# Side-chain changes in a minibinder against a transglutaminase-like protein

The target is a bacterial transglutaminase-like domain-containing protein.

Target sequence: MRRLNIAHVTEYWYPTPVTLLPHRLRIRPLESHSLRIESSTLEISPANSVRWYQDVLGNSVAQVNFNEMSSSLRVLSEVIISVYEDPPLEFLLENFASNCPFDYAIDEQPDLAPFQQSVYPSDRAMLHGWLGRLGLLRRPIETFTLLLQLNCEIANNFSYQIREEEGVQSPAQTLSLNSGSCRDFAALFIEACRYMGLASRFVSGYLHMADNEAGNATTHAWAEVYLPGPGWKGFDPTSGLITGNQHIPVAVARHPEAVPPVSGSFVGPAGQRPALTVSVRVSQLGALP

Starting binder sequence: MKFKDIIEARLLELPDGRYYILVTIRAEDGSIYQILILTLFNSKLDDEEIFEIAKEFIEEHFR

The two are predicted to dock like this:
């Protein structure tokens, strides 16, 4: 068990004061058998009120309503978590799923169907051509081979870019540009999995660099695939690796654009473009006495 | 689940030249499973090394 402090600051600056419409924050980590929240503080300026709710997928969402016009918006989240190691056999795959194609269990199919359904149906031809060139459309194909090769192919053969633009590139845009951010690579991975019949979902969260005592971290996005036996398992197409204890999940979604850490709009003079900064730091704490 | 034997242990090569070990096992009830050992190797292992790693992993986690 490790205790971690996560400090996340998001700031916007507007050239002139604006009216901030309601914002939604997805910044509280998902609790599970491997992750517990010990404490959480949330500081927001300008003057506001906050209402928490749980969305249809069980994510914690803070809705923020503002009381006054402002030239800035600041969100400071500080969370202390306990992280537990998963069992070594978490990738114990049921035999019927050793090769694609396979069918999910009949009693799970209704719950998985939304995660098998395409978000980008117009991109299907381009996905087919790409996956075919990679040899990933052959059948039967070993399920682990398929997933690990797809994950590694995206990490190794697409140019990673930090993108400040709002939204997520479609799979076709990422394929055409041969580049993207973490959320763009996750969206491509997920849509490819869905094209091939696998249930997959988008994860928003934090990535902590455990080999680095400087406490460097980022907001991050990756994919999960539902595997018979182990359940939802994470693949990070930015690194080409399976997710580990440095990945801190915050929100899950069917649609890649559904779970930005901070979302909302404003009313102000036409053509205003705010400056945005995001800083995340993760530090390891001592055990409780 | 109670482990009976190892059916197969082999390398799974990634496009970047790194490897995982993939193990196929049989449980005492006849069920068959695949296990991906999450250790990532930078070079090929011979068949004896692969089997020994797989055997040690299974013996540690299936008792």
């Amino acid at each position: 068990m490790r205790r971690l402090n996560i400090a996340h600051v998001t700031e916007y600056w507007y050239p002139t004061p604006v009216t901030l419409l309601p914002h939604r924050l997805r910044i509280r980590p998902l609790e599970s058998h491997s992750l517990r929240i010990e404490s959480s503080t949330l500081e927001i300026s300008p003057a506001n009120s906050v209402r928490w709710y749980q969305d249809v997928l069980g994510n914690s969402v803070a809705q923020v309503n503002f009381n006054e016009m402002s030239s800035s918006l600041r969100v400071l989240s500080e969370v202390i978590i306990s992280v537990y190691e998963d069992p070594p056999l978490e990738f114990l795959l049921e035999n019927f799923a050793s090769n694609c194609p396979f069918d999910y269990a009949i009693d799970e199919q209704p719950d998985l169907a939304p995660f098998q359904q395409s978000v980008y149906p117009s991109d299907r031809a381009m996905l087919h051509g790409w996956l075919g060139r990679l040899g990933l459309l052959r059948r039967p194909i070993e399920t682990f081979t398929l997933l690990l090769q797809l994950n590694c192919e995206i990490a190794n053969n697409f140019s990673y870019q930090i993108r400040e633009e709002e939204g997520v590139q479609s799979p076709a845009q990422t394929l055409s540009l041969n580049s993207g951010s973490c959320r763009d690579f996750a969206a491509l991975f997920i849509e490819a999995c869905r094209y091939m019949g696998l249930a997959s979902r988008f994860v928003s969260g934090y990535l902590h660099m455990a080999d680095n005592e400087a406490g460097n971290a980022t907001t991050h996005a990756w994919a999960e695939v539902y595997l018979p036996g182990p359940g939802w398992k994470g693949f990070d197409p930015t690194s080409g690796l399976i997710t580990g204890n440095q990945h801190i999940p915050v929100a899950v979604a069917r649609h890649p654009e559904a779970v930005p850490p901070v979302s909302g709009s404003f009313v102000g003079p036409a053509g205003q473009r705010p400056a945005l900064t995001v800083s995340v730091r993760v530090s390891q704490l001592g055990a409780l006495p | 689940m109670k482990f009976k034997d190892i059916i197969e242990a082999r390398l799974l090569e990634l496009p970047d030249g790194r490897y995982y070990i993939l193990v196929t096992i049989r449980a005492e009830d006849g069920s068959i499973y695949q296990i991906l050992i999450l250790t990532l190797f930078n070079s090929k292992l011979d068949d004896e090394e692969i089997f020994e790693i797989a055997k040690e992993f299974i013996e540690e986690h299936f008792r």

All structures and binding outcomes below are computational predictions rather than measurements.

## 1. L12A/H61L

Changing the starting binder by L12A/H61L is predicted to weaken binding greatly. In the binder's first strand, L12 rests against target helix residues F144, T145 and L148, while the much shorter alanine keeps no steady contact. In the binder's helix, L61 meets target P88 and L89 as histidine did. Lost packing at position 12 is the likelier cause, although binder Q34 also loses its hydrogen bond to target E142. The starting design remains the parent sequence.

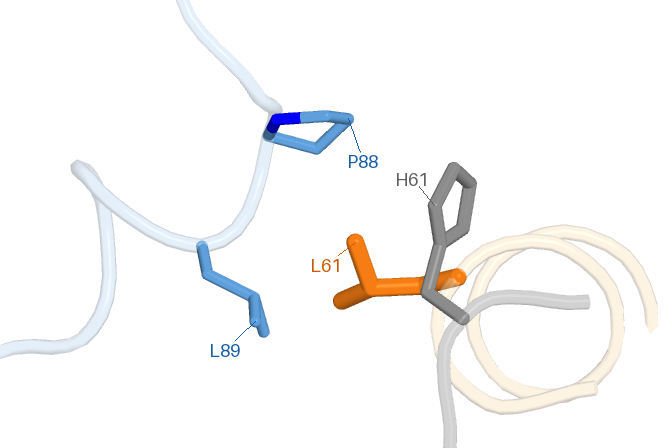
H61L beside target P88 and L89, with the old side chain in gray, the new one in orange and target residues in blue. Dashes in these pictures mark polar contacts in a single prediction; a bond that most other predictions lack is treated as absent in the text.

## 2. Y20N/F57R

With Y20N/F57R, predicted binding is sharply reduced, and the pair is dropped. Binder Y20, in the second strand, lies against target L148, and helix residue F57 covers target P88 and L89. Their replacements only graze L148 and L89, respectively, and binder H61 and F62 also lose contacts with the target's P88–L89 loop. Polar side chains are probably poor substitutes for aromatic rings on these nonpolar surfaces.

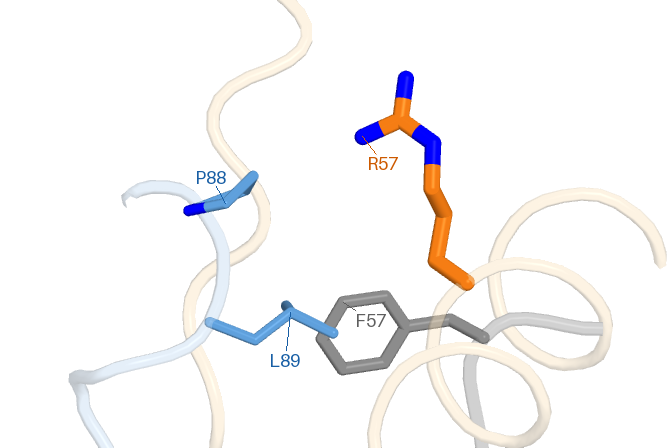
F57R with target P88 and L89.

## 3. L40K/H61W

The L40K/H61W variant ranks worse than the parent sequence and is set aside. Binder loop residue 40 gives up a faint contact with target L241, while tryptophan at 61 adds target P87 to P88 and L89. Elsewhere, binder L12 parts from target L148, and binder Q34 loses its hydrogen bond to target E142. The larger ring's extra reach apparently fails to offset these losses.

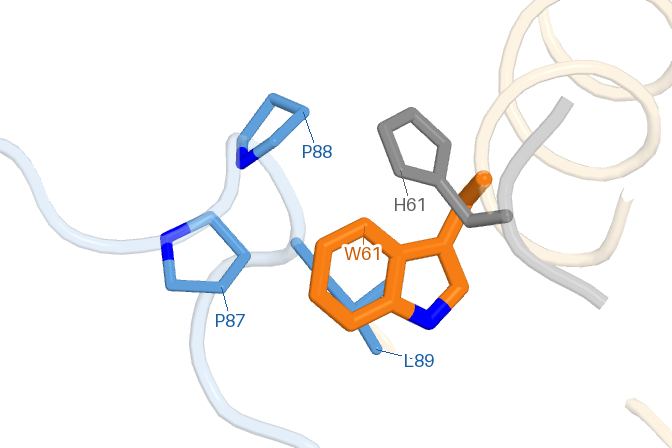
H61W with target P87, P88 and L89.

## 4. Q34S/H61Y

Q34S/H61Y is predicted to be damaging, so the parent sequence stands. In the binder's third strand, Q34 forms a backbone hydrogen bond with target L93 and also bonds to target S98 and E142. Serine keeps the bonds to L93 and S98 but loses the one to E142, along with the packing against S98. Tyrosine at 61 retains target L89 but not P88. Either change could be responsible.

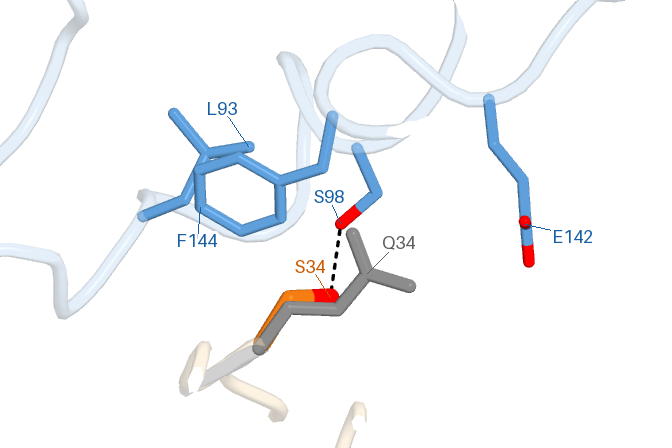
Q34S among target L93, S98, E142 and F144.

## 5. L12V/L22I

L12V/L22I is predicted to strengthen binding greatly, and this variant becomes the parent sequence. Of the target residues that binder L12 touched, valine keeps only T145. In the second strand, I22 contacts target F144, where leucine met both E142 and F144.

The gains appear elsewhere: the backbone of binder E13 bonds to target Q149, binder L14 reaches target C152, and binder L36 forms a backbone hydrogen bond with target F91. Valine and isoleucine are β-branched and favor strand geometry, so together they may seat the sheet better against the target. Their separate contributions are unknown.

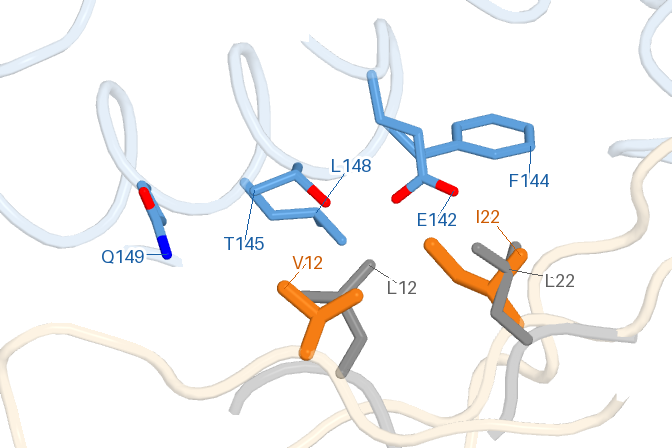
L12V/L22I with target E142, F144, T145, L148 and Q149.

## 6. D16N/I35V

Predicted binding is essentially unchanged by D16N/I35V, which is not carried forward. Asparagine at binder loop position 16 touches target C152 just as aspartate did, suggesting that the charge matters little. In the third strand, I35 lies against target L89 and L92, whereas valine only brushes target F91, L92 and F144. That lighter contact has no evident cost.

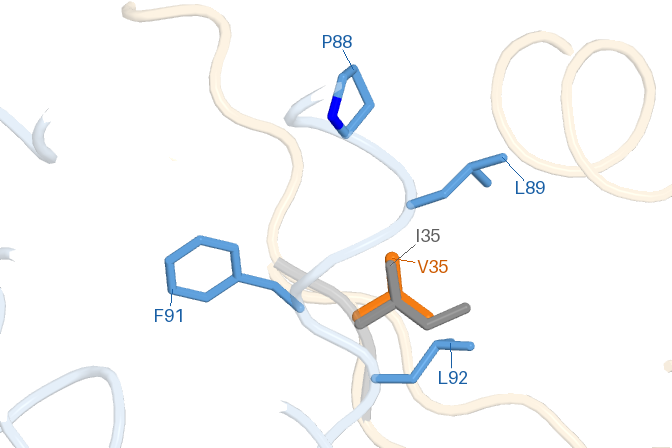
I35V with target P88, L89, F91 and L92.

## 7. P15T/R18M

P15T/R18M ranks far worse and is discarded. Binder loop residue P15 sits against C152, Q149 and E153 of a target helix, and threonine exchanges this packing for a hydrogen bond to target N156. In the second strand, R18 has only a glancing contact with target L241, which methionine does not sustain. Losing proline's fit and its restraint on the loop is a plausible explanation, though R18M may contribute.

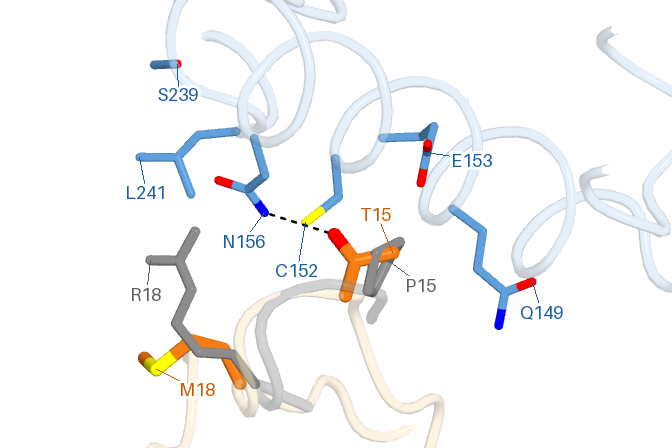
P15T/R18M with target Q149, C152, E153, N156, S239 and L241.

## 8. R18E/L36F

The changes R18E/L36F are predicted to be severely damaging, and neither is kept. In the parent sequence, third-strand residue L36 bonds to the backbone of target F91 and nestles among target F91, F144 and L148. The variant cannot be placed reliably on the target, so its contacts are unknown. Phenylalanine may fit this hydrophobic site poorly, but the charge reversal at binder position 18 could also matter.

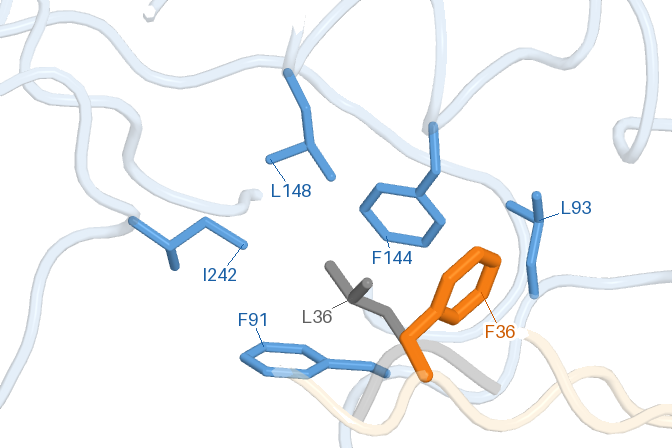
L36F with target F91, L93, F144, L148 and I242.

## 9. Y20M/L36V

For Y20M/L36V, predicted binding is greatly reduced, leaving the parent sequence in place. Binder Y20 and L36 both contact target L148, so this step alters two neighbors of the same residue. Again no dependable bound arrangement emerges. Since both replacements are nonpolar, the result suggests that this patch requires a particular shape as well as hydrophobicity.

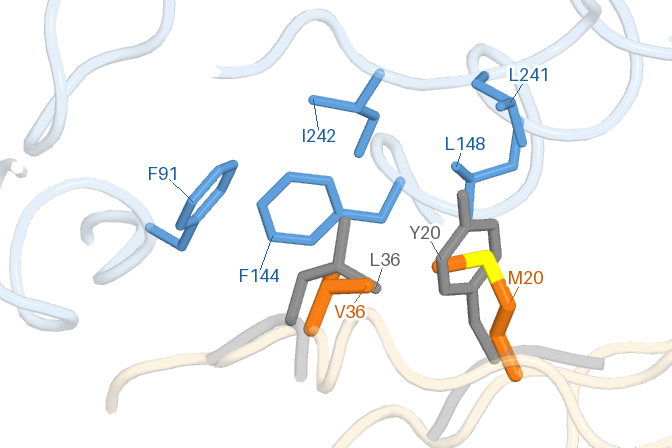
Y20M/L36V with target F91, F144, L148, L241 and I242.

## 10. L36I/H61V

Combining L36I/H61V is predicted to weaken binding markedly, and the pair is rejected. Isoleucine at 36 still touches target F91 and F144, but loses L148 and the backbone bond to F91. Valine at 61 preserves the contacts with target P88 and L89, while binder P15, L38 and F57 each lose some packing. The direct losses point toward position 36, where even leucine's isomer may fit badly, although this step does not isolate it.

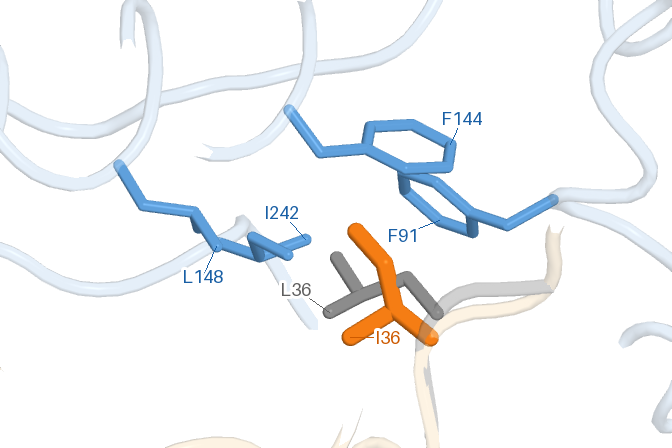
L36I with target F91, F144, L148 and I242.

## 11. Q34T/H61R

Q34T/H61R ranks better and gives the new parent sequence. Threonine at 34 retains the backbone bond to target L93 and the contact with F144, and hydrogen-bonds to target S98 in place of E142. Arginine at 61 leaves target P88, stays against L89 and forms a salt bridge with E90, an interaction absent from the uncharged replacements tried there.

Backbone pairing also shifts: binder L38 gains a bond to target L89, while binder I32 loses its bond to target N95. The salt bridge, threonine's preference for strands and the altered pairing may all contribute.

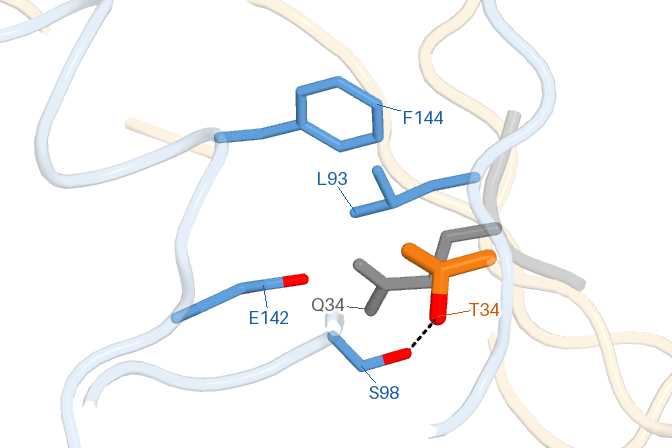
Q34T with target L93, S98, E142 and F144.

## 12. I35V/S43R

I35V/S43R is predicted to be tolerated, without a gain that would displace the parent sequence. Binder I35 now rests on target E90 and L92, and valine again makes only light contacts. Binder loop position 43 has no steady partner as either serine or arginine. Small shifts elsewhere may cancel: binder I32 recovers its backbone bond to target N95, for example, while binder F57 and R61 lose touch with target L89.

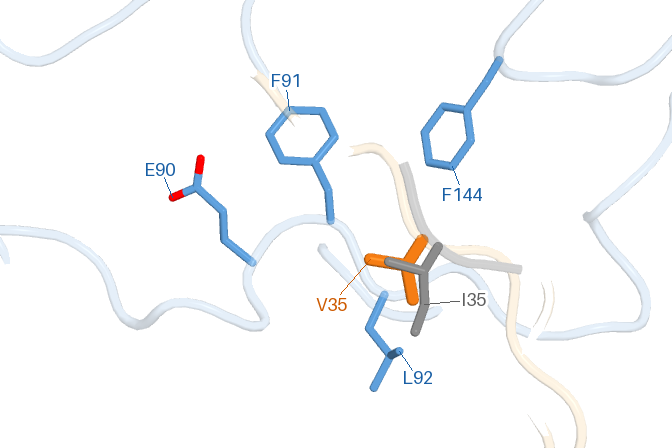
I35V with target E90, F91, L92 and F144.

## 13. V12N/L36Q

The V12N/L36Q variant ranks far worse and is not retained. Binder V12 normally meets target T145, and binder L36 occupies the site lined by target F91, F144 and L148. With amides at both positions, the modelled complex is too uncertain to yield contacts. Burying polar groups without hydrogen-bond partners is costly, which may explain the result.

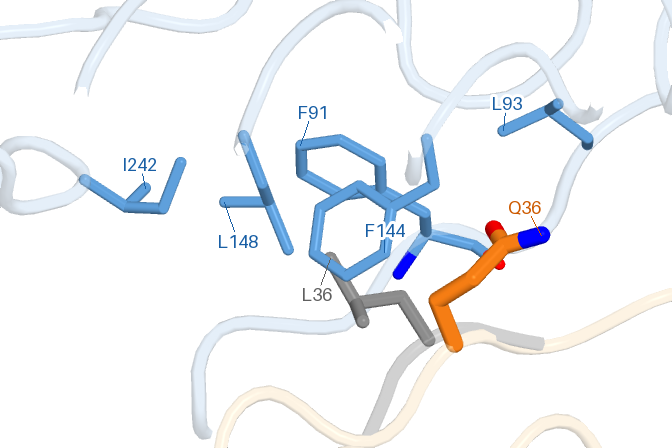
L36Q with target F91, L93, F144, L148 and I242.

## 14. I32K/F62Y

After I32K/F62Y, predicted binding is about the same, and the parent sequence is kept. Lysine in the binder's third strand touches target N95 as isoleucine did. In the binder's helix, Y62 preserves phenylalanine's contacts with target E90 and L92 and adds a hydrogen bond to E90. That bond may do little more than replace bonds to water.

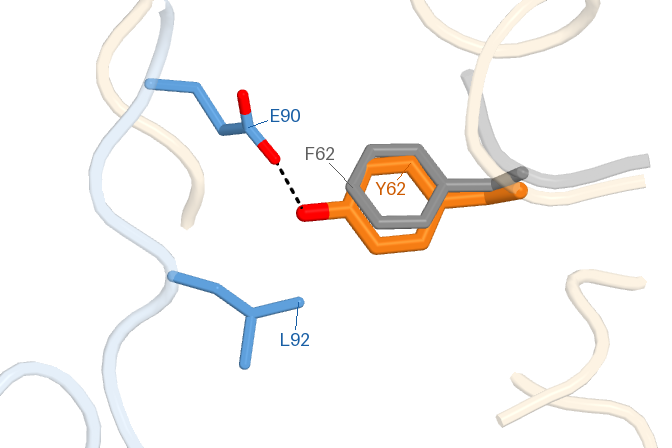
F62Y with target E90 and L92.

## The resulting design

The best design carries L12V/L22I/Q34T/H61R, from steps 5 and 11. It ranks far better than the start, and its interface is predicted with confidence.

Final binder sequence: MKFKDIIEARLVELPDGRYYIIVTIRAEDGSIYTILILTLFNSKLDDEEIFEIAKEFIEERFR

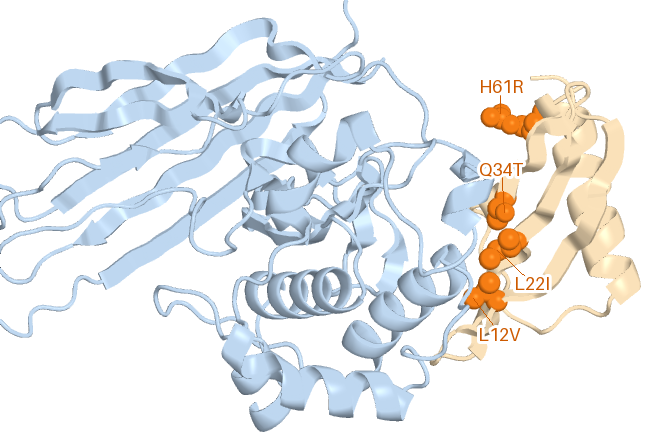
The final complex, with the target in pale blue, the binder in pale orange and the side chains that differ from the start as orange spheres.

## What the target wants from a binder

The predictions favor a binder whose residues 34, 36 and 38 pair with the backbone of target L93, F91 and L89, while nonpolar side chains cover target F91, F144 and L148. Leucine is preferred at binder position 36, supported by L14 and an aromatic Y20, with β-branched hydrophobic residues at 12 and 22. Around this core, the favored design places P15 against the target helix, F57 against target L89 and T34 within bonding reach of target S98. Binder R10 and R61 form salt bridges with target E142 and E90.

Binder positions 16, 32, 35, 43 and 62 appear tolerant of the changes tried. The predictions argue against replacing binder L36, even conservatively, putting alanine or asparagine at 12, or removing the rings at 15, 20 and 57. Because every step pairs two changes, these single-position preferences remain inferences.